A minibinder against the beta-barrel protein YwiB

The surface covered by this binder was a broad, mostly nonpolar stretch of strands on the clostridial beta-barrel protein YwiB, bordered by loops and a little helix. The binder, 74 residues long, met it with two strands, a loop and a helix.

Target sequence: MGKKAIINVKSSISGDEEDLIEVVTPGKFYKTEEGFKVEYDETKISGMEDTHTIMIIREKSFDLIRIGSTETTMEFKKNHESISLYKTPYGVMEICINTKKLEINMTDDGGTISTFYNLHIEGQQPLKTKLIVDIKAD

Starting binder sequence: MRFLVGDKQVTVRTRLLPGNRLRVTLRLRPADADPDDPETILAEREEEYPASRYADGLPGIIYAALEEFLAEQQ

Predicted complex (target, then binder):
């Protein structure tokens, strides 16, 4: 049974005049066998309304799962490149994620994930992103 | 990015603009056309959208824009 939590997500998209975009939302926090799990619903503020977000957090990696019209899983691990698939009726977009920096500091009461990564889809401008997740569990 | 839709193709290009805006350009061509040939463009749409606050929101915006564009072609 999970604890109630406050999830603070801060992000910055490269080349954007806005530095950090902060979204604060209620969610659930769980202890797991290999670490922790966090889940919450996205809002209009994040630009991903109607999406449920799950983070699977381990000592040196985490997965970011988005469940909306389709399901995507993005793996974050220092000095690692991963490919996530976004499937449509017309074709598949390959989302390439290259994790440059990753810091995870978790306790039974929450903690912090901080990562710097590149996201690229073929034919589009690469995005250099910083993502900071602060979790405060009851 | 290039999508095949029946006997057509659609190319999609995005550009991040100031103010967290995303310009999306969609171009329809015959499926066997060179995707870079301007003379084969059958239809084109260019529209600005609010960008997602997260980088991984980009595919969803592309998909939504593609569906809107294709609906206009029917």

All structures and binding effects described here were computational predictions, not measurements. Each mutant was built from, and compared with, the best design so far, called the reference. The residues changed were always the binder's, and the partners named for them were the target's.

1. The first mutant had phenylalanine in place of Met1, a first-strand residue that rested on the target's Met93 and Ile121. Predicted binding was improved, and this became the reference. The ring kept both partners, while the binder's Asp56 gained a contact with Met48. A broader, more rigid side chain probably covered this nonpolar patch better.

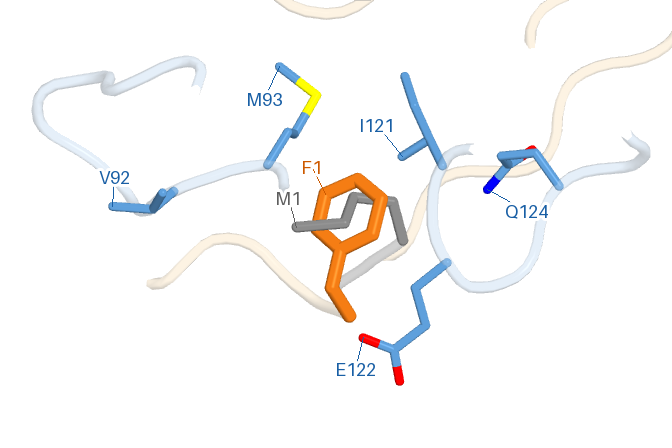
Phenylalanine in place of Met1 near Met93 and Ile121, with the old side chain gray, the new one orange and target residues blue. Dashes in these pictures mark polar contacts in a single prediction; a bond that most other predictions lack is treated as absent in the text.

2. This mutant combined arginine in place of Phe1, glutamine in place of Arg53 and methionine in place of Ala55. Phe1 had touched Met93 and Ile121; Arg53, in the loop, Ser11, Ile21, Ile45 and Ser46; and Ala55, on the helix, Leu119, Leu127 and Thr129. It was predicted to bind far more weakly. Despite new hydrogen bonds from Arg1 and Gln53, contact with Ile121, Ile45 and Leu119 was lost at the three positions, as was the backbone bond from binder Leu4 to Tyr90. Polar bonds may have been poor compensation for nonpolar packing.

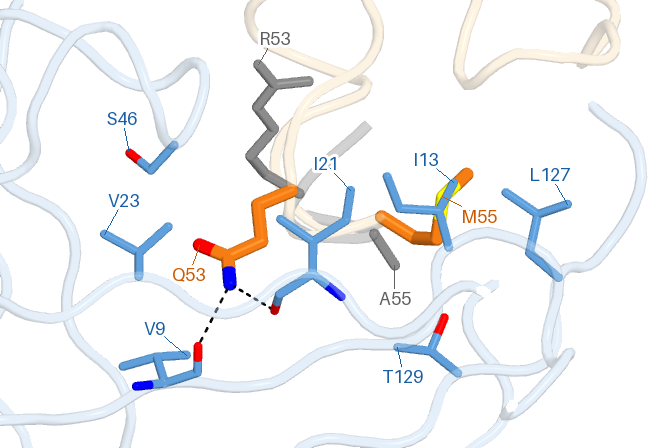
Glutamine in place of Arg53 and methionine in place of Ala55, with the target's Val9, Ile13, Ile21, Ser46 and Leu127.

3. Arginine was put in place of Leu16, which lay against Ile13 and Leu127 from the second strand. The calculation disfavored it. Arg16 kept Leu127 and hydrogen-bonded to the backbone of Ser14, but left Ile13, and binder residues 53 to 55 each lost a contact. In this model the arginine apparently gave up nonpolar packing without finding an opposite charge.

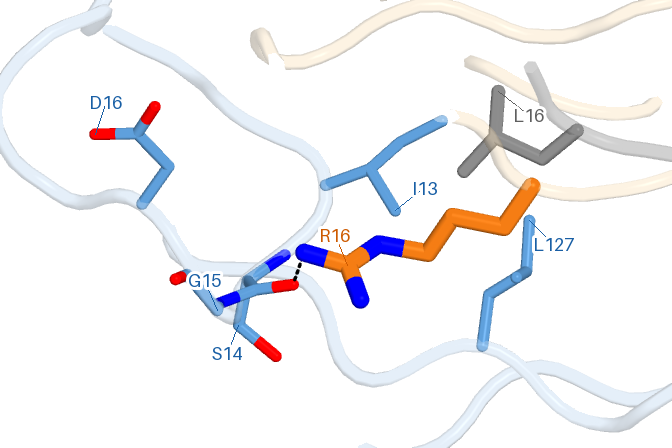
Arginine in place of Leu16, shown with the target's Ile13, Ser14, Asp16 and Leu127.

4. Next came tyrosine in place of Lys8, arginine in place of Leu16 and arginine in place of Asn20. Lys8 had no stable partner, Leu16 touched Ile13 and Leu127, and Asn20, in a loop, grazed Ile13. The mutant was superior by the score and became the reference. This time Arg16 kept Ile13 and formed a salt bridge with the target's Asp16, while Arg20 lay on Ile21 and Tyr8 stayed clear. Since Arg16 alone had been disfavored, its value seemed to depend on the accompanying changes.

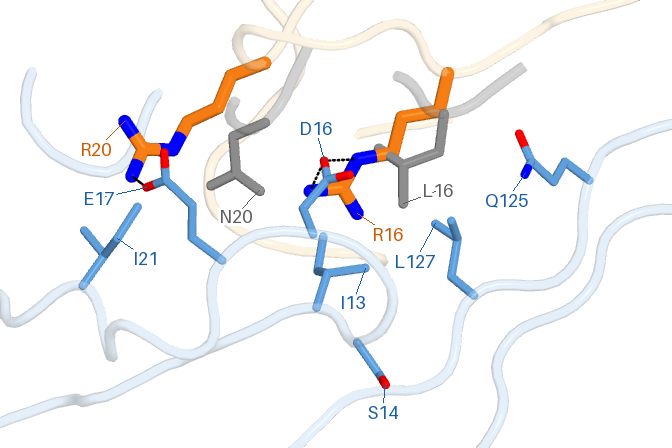
Arginine in place of both Leu16 and Asn20, with the target's Ile13, Asp16 and Ile21.

5. Methionine in place of Phe1 and lysine in place of Tyr8 restored two starting residues, alongside glutamine in place of Ala55. In the reference, Phe1 touched Val92, Met93 and Glu122, Tyr8 had no regular partner, and Ala55 sat against Leu119, Leu127 and Thr129. Predicted binding was greatly reduced. The binder shifted, and Gln55 ended up by Val9, Ile21, Val23 and Ser46. Glutamine was possibly too long and polar for the alanine's site, though losing the ring at position 1 could also have contributed.

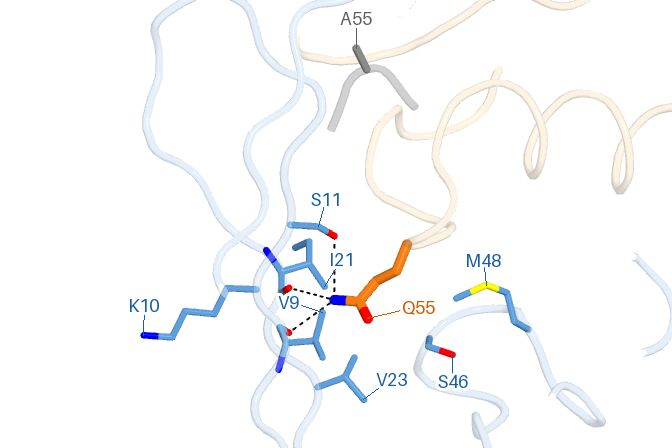
Glutamine in place of Ala55 near the target's Val9, Ile21, Val23 and Ser46, with the old binder laid onto the new pose.

6. The changes here were threonine in place of Val5, lysine in place of Arg20 and alanine in place of Gly60. Val5 had leaned on Tyr90, Arg20 on Ile21, and Gly60 only faintly on Tyr86. The mutant was far inferior by the score. Yet Thr5 and Ala60 kept the same partners, and Lys20 exchanged Ile21 for a salt bridge with Asp19. The contacts did not explain so large a drop.

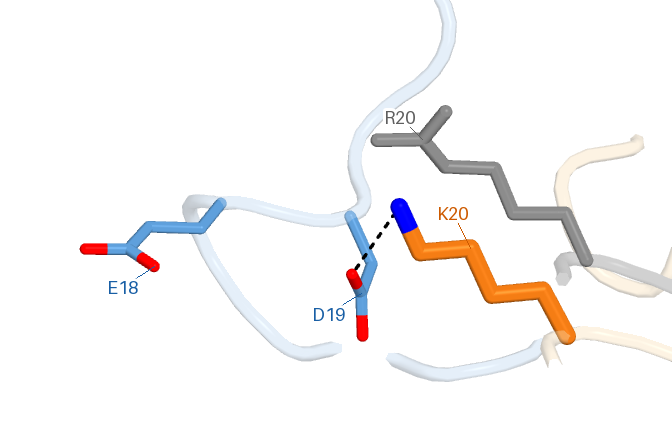
Lysine in place of Arg20 beside the target's Glu18 and Asp19, with the old binder laid onto the new pose.

7. This mutant carried glutamate in place of Arg16, glycine in place of Ala55 and asparagine in place of Ala65. Arg16 had engaged Ile13 and Asp16, Ala55 had its three strand partners, and Ala65 had none. Together the changes were predicted to weaken binding. Glu16 lost the salt bridge, Gly55 only brushed the surface, and Asn65 made no lasting contact. Either the reversed charge near an aspartate or the missing methyl group could have been responsible.

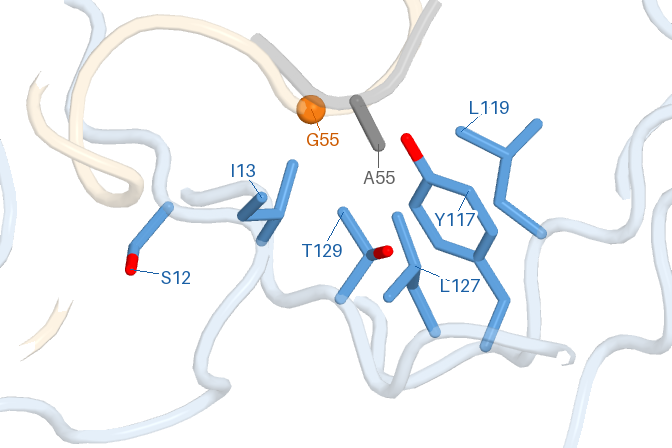
Glycine in place of Ala55, shown with the target's Ile13, Tyr117, Leu119 and Thr129.

8. Phenylalanine went in place of Arg16, lysine in place of Tyr54 and asparagine in place of Tyr63. Arg16 had paired with Asp16; Tyr54, in the loop, had covered Val9, Ser11, Ser46 and Met48; and Tyr63, on the helix, Tyr86, Thr88, Pro89 and Tyr90. The calculation strongly disfavored the result. Phe16 packed on Ile13 and Leu127. Lys54 paired with Glu42 but came close to the positive Arg66, and Asn63 reached only Tyr86 and Thr88. Removing two broad rings plausibly cost much of the packing.

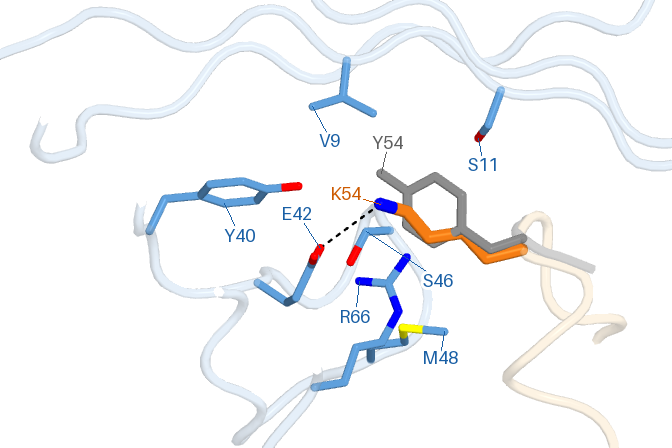
Lysine in place of Tyr54, with the target's Glu42, Met48 and Arg66.

9. The helix received valine in place of Gly60, histidine in place of Ile62 and valine in place of Leu70, whose original residues had grazed Tyr86, touched Met93 and touched Tyr90, respectively. Predicted binding was sharply reduced. No reliable bound arrangement emerged, so there were no new contacts to interpret. Crowding at position 60 or added polarity beside Met93 could only be guessed at.

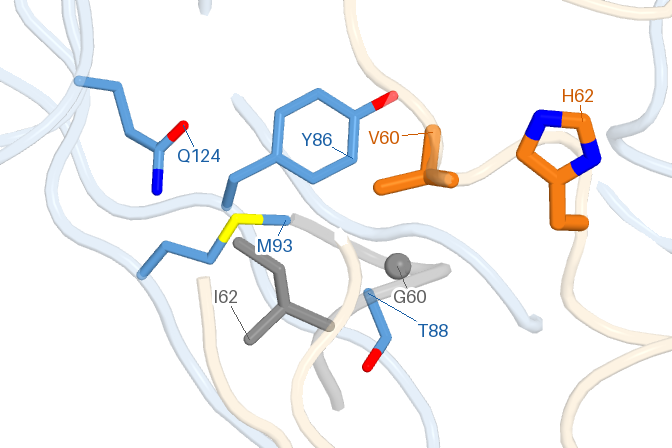
Valine in place of Gly60 and histidine in place of Ile62, with the target's Tyr86, Thr88, Met93 and Gln124.

10. Asparagine in place of Arg16 was joined by lysine in place of Gly57 and aspartate in place of Pro59. Arg16 had contacted Ile13 and Asp16, Gly57 had skimmed Met48, and Pro59 had nestled among Tyr86, Met93, Ile95 and Ile121. This mutant was much inferior by the score. Again the model could not place the binder with confidence. Burying a carboxylate in the proline's nonpolar site would be costly, but that change was not tested alone.

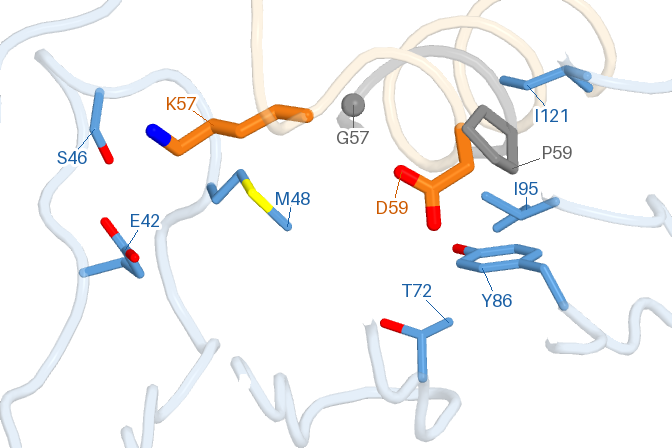
Aspartate in place of Pro59 and lysine in place of Gly57, with the target's Met48, Tyr86, Ile95 and Ile121.

11. This mutant had lysine in place of Arg13, phenylalanine in place of Glu47 and methionine in place of Ile62. Arg13 had lightly touched Gly123 and Gln124, Glu47 had no stable partner, and Ile62 met only Met93. It was predicted to bind more tightly and became the reference. Met62 reached Ile121 and Gln124 as well as Met93, and binder Phe1 gained a backbone-to-backbone hydrogen bond with Glu122. Lys13 and Phe47 added no contacts, making methionine's longer reach a plausible but unproven explanation.

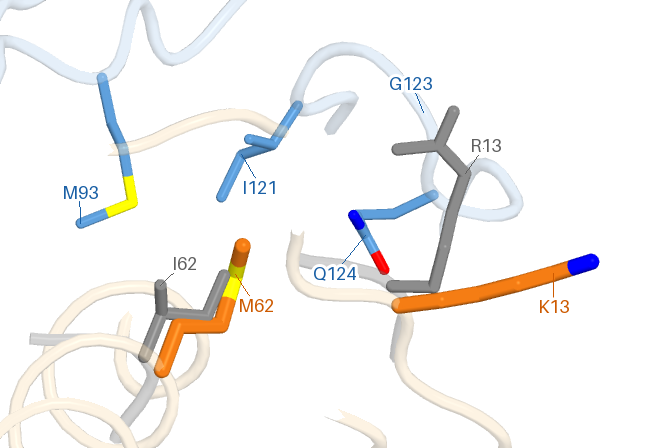
Methionine in place of Ile62 and lysine in place of Arg13, with the target's Met93, Ile121, Gly123 and Gln124.

12. The sole change was methionine in place of Tyr63, whose ring spanned Tyr86, Thr88, Pro89 and Tyr90. Predicted binding was greatly reduced. Met63 kept Thr88 and Tyr90 and found Met93, but lost Tyr86 and Pro89. The binder also shifted, breaking the bonds from Phe1 to Glu122 and from Arg16 to Asp16. Being nonpolar was apparently insufficient here; the flat ring seemed to hold the helix in position.

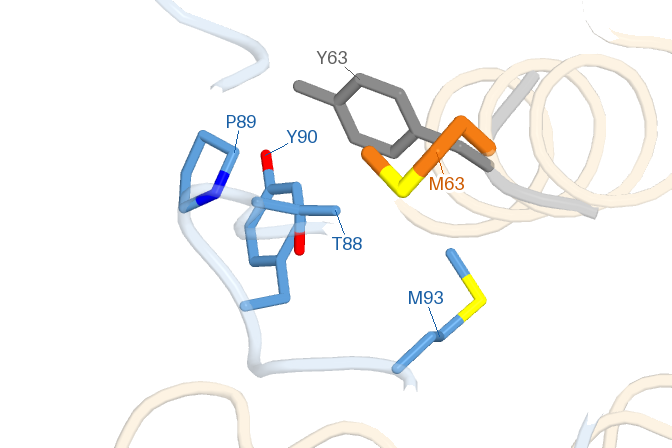
Methionine in place of Tyr63 near the target's Thr88, Pro89, Tyr90 and Met93, with the old binder laid onto the new pose.

13. Threonine in place of Phe1, leucine in place of Arg16 and serine in place of Arg53 were tried together. Phe1 had touched Val92, Met93 and Glu122, Arg16 had paired with Asp16, and Arg53 had rested on Ile21. The combination was disfavored by the calculation. Thr1 hydrogen-bonded to Glu122 and Gln124 but left Val92, Leu16 touched Ile13, and Ser53 kept Ile21 while bonding to Ser11 and Ser46. The new hydrogen bonds probably did not repay the lost ring and salt bridge.

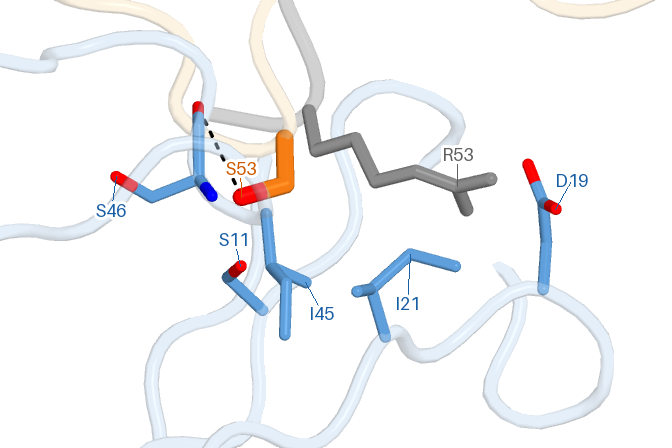
Serine in place of Arg53, shown with the target's Ser11, Ile21 and Ser46.

14. Aspartate was placed in the first strand in place of Leu4, whose backbone hydrogen-bonded to that of Tyr90. Predicted binding was essentially unchanged, and the reference was kept. Asp4 made the same bond. A contact through the main chain presumably cared little about the side chain attached.

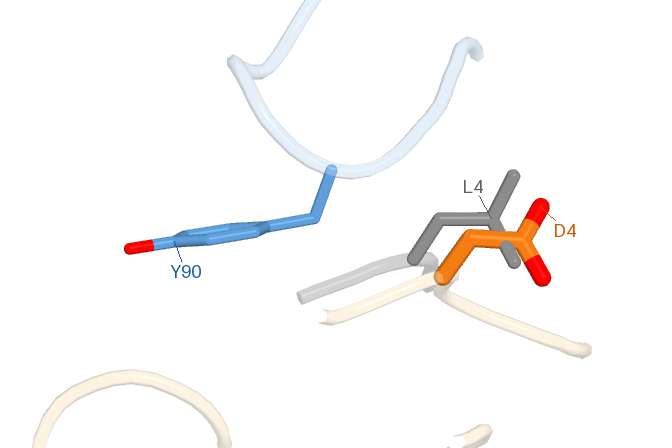
Aspartate in place of Leu4, next to the target's Tyr90.

15. Valine went in place of Arg53, the loop residue lying on Ile21. By the score the mutant was about level with the reference, which stayed. Val53 retained Ile21, packed on Ser46 and made backbone hydrogen bonds to Ser11 and Ser46. Arginine's charge and length therefore appeared dispensable here.

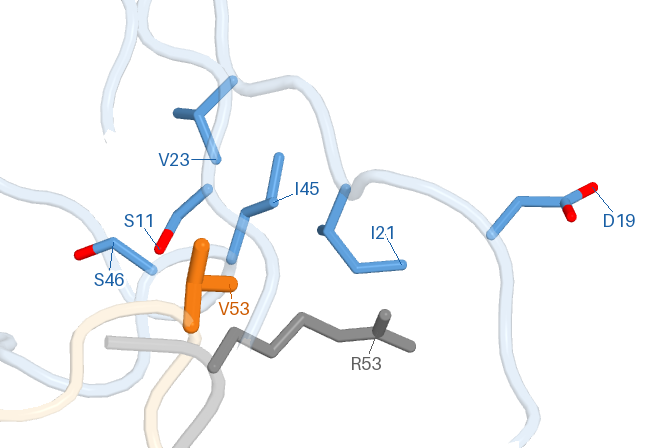
Valine in place of Arg53, with the target's Ser11, Ile21 and Ser46.

16. One position along, isoleucine was put in place of Tyr54, which covered Val9, Ser11, Ser46 and Met48. This was predicted to weaken binding severely. Ile54 abandoned all four partners for Ile13 and Leu127, and binder Arg53 lost Ile21. As with lysine earlier, a side chain without the ring seemed unable to fill the tyrosine's site.

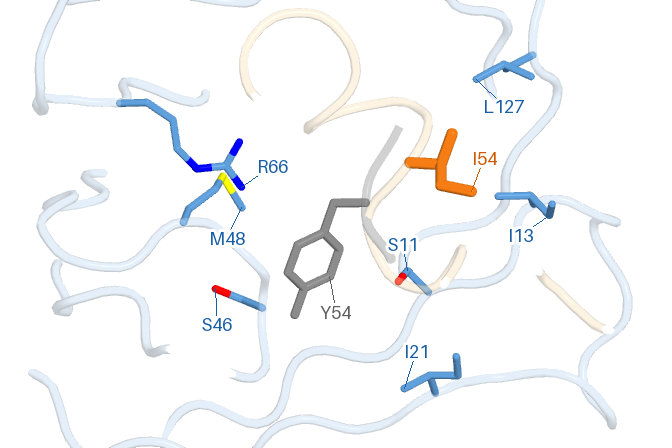
Isoleucine in place of Tyr54, with the target's Ser11, Ile13, Ser46, Met48 and Leu127.

17. This mutant combined threonine in place of Lys13, tyrosine in place of Thr14 and histidine in place of Arg20. Lys13 had grazed Gly123 and Gln124, Thr14 had hydrogen-bonded to Gln124 through both backbone and side chain, and Arg20 now formed a salt bridge with Asp19 in the reference. The calculation heavily disfavored it. Tyr14 packed on Gln124 and Leu127 and bonded to the Gln125 backbone, but both bonds to Gln124 disappeared. So did the salt bridges to Asp16 and Asp19 and the bond from binder Phe1 to Glu122. These polar losses probably outweighed the added packing.

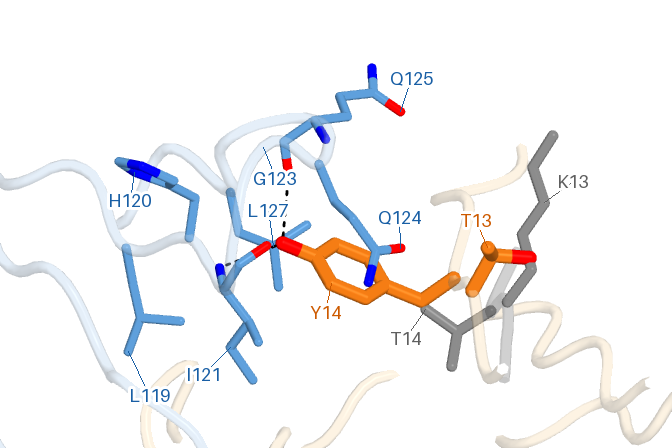
Tyrosine in place of Thr14 and threonine in place of Lys13, with the target's Gln124, Gln125 and Leu127.

18. Asparagine in place of Arg20 returned the starting residue to the position that paired with Asp19. The mutant was predicted to bind more weakly. Asn20 made only glancing contact with Ile13 and Asp19, and binder Arg16 lost its salt bridge too. This suggested that Arg20 helped Arg16 engage the acidic loop, consistent with mutants 3 and 4.

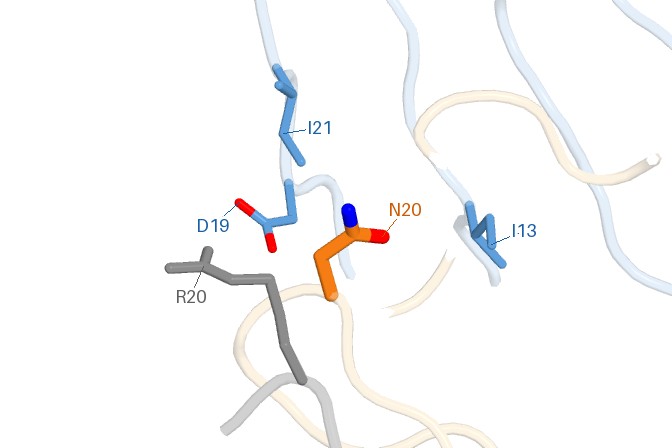
Asparagine in place of Arg20, shown with the target's Ile13, Asp19 and Ile21.

19. The changes were leucine in place of Phe1, valine in place of Phe3 and leucine in place of Pro59. The two rings had covered Tyr90, Val92 and Met93, and the proline had touched Tyr86, Met93, Ile95 and Ile121. Predicted binding was reduced by a wide margin. Leu1 and Val3 moved to Gln124, binder Leu4 and Val5 lost Tyr90, and Leu59 left Tyr86 and Ile95 while gaining Leu119, His120 and Leu127. All three replacements were nonpolar, so shape was the likelier problem.

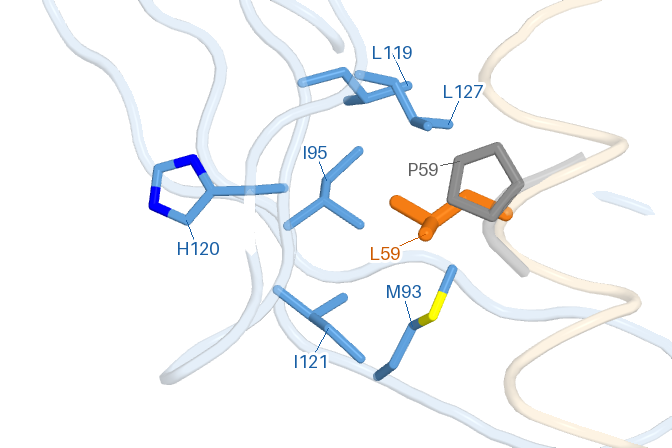
Leucine in place of Pro59 near the target's Met93, Leu119, Ile121 and Leu127, with the old binder laid onto the new pose.

The best design overall was mutant 11, which carried Phe1, Tyr8, Lys13, Arg16, Arg20, Phe47 and Met62 as its changes. It was far superior to the start by the score, and its interface was predicted with confidence.

Final binder sequence: FRFLVGDYQVTVKTRRLPGRRLRVTLRLRPADADPDDPETILAEREFEYPASRYADGLPGIMYAALEEFLAEQQ

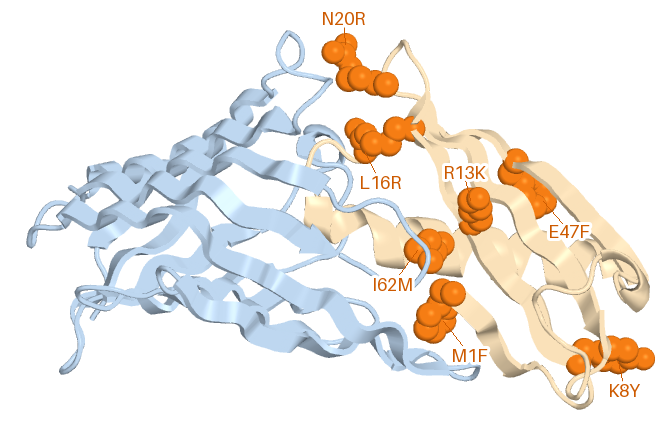
The final complex, with the target pale blue, the binder pale orange and side chains that differ from the start as orange spheres.

The predictions favored a closely fitted nonpolar interface with aromatic rings at three binder positions: Phe1 on the target's Val92 and Met93, Tyr54 across Val9, Ser11, Ser46 and Met48, and Tyr63 against Tyr86 and residues 88 to 90. Single changes supported each. The favored designs also kept Phe3, Val5, Leu66 and Leu70 around the target's Tyr90, and compact Ala55 and Pro59 against its strands, while the best added a long, flexible Met62 reaching Ile121. None of these was tested alone.

Around that core, the calculation favored binder Arg16 and Arg20 together, facing the target's Asp16 and Asp19. The best design also retained hydrogen bonds from Thr14 to Gln124 and a salt bridge from Asp56 to Arg66. Binder positions 4 and 53 each tolerated a very different side chain. What the predictions argued against was replacing the rings, even with other nonpolar residues, using Arg16 without Arg20, and, less certainly, bringing bulk or charge to positions 55 and 59.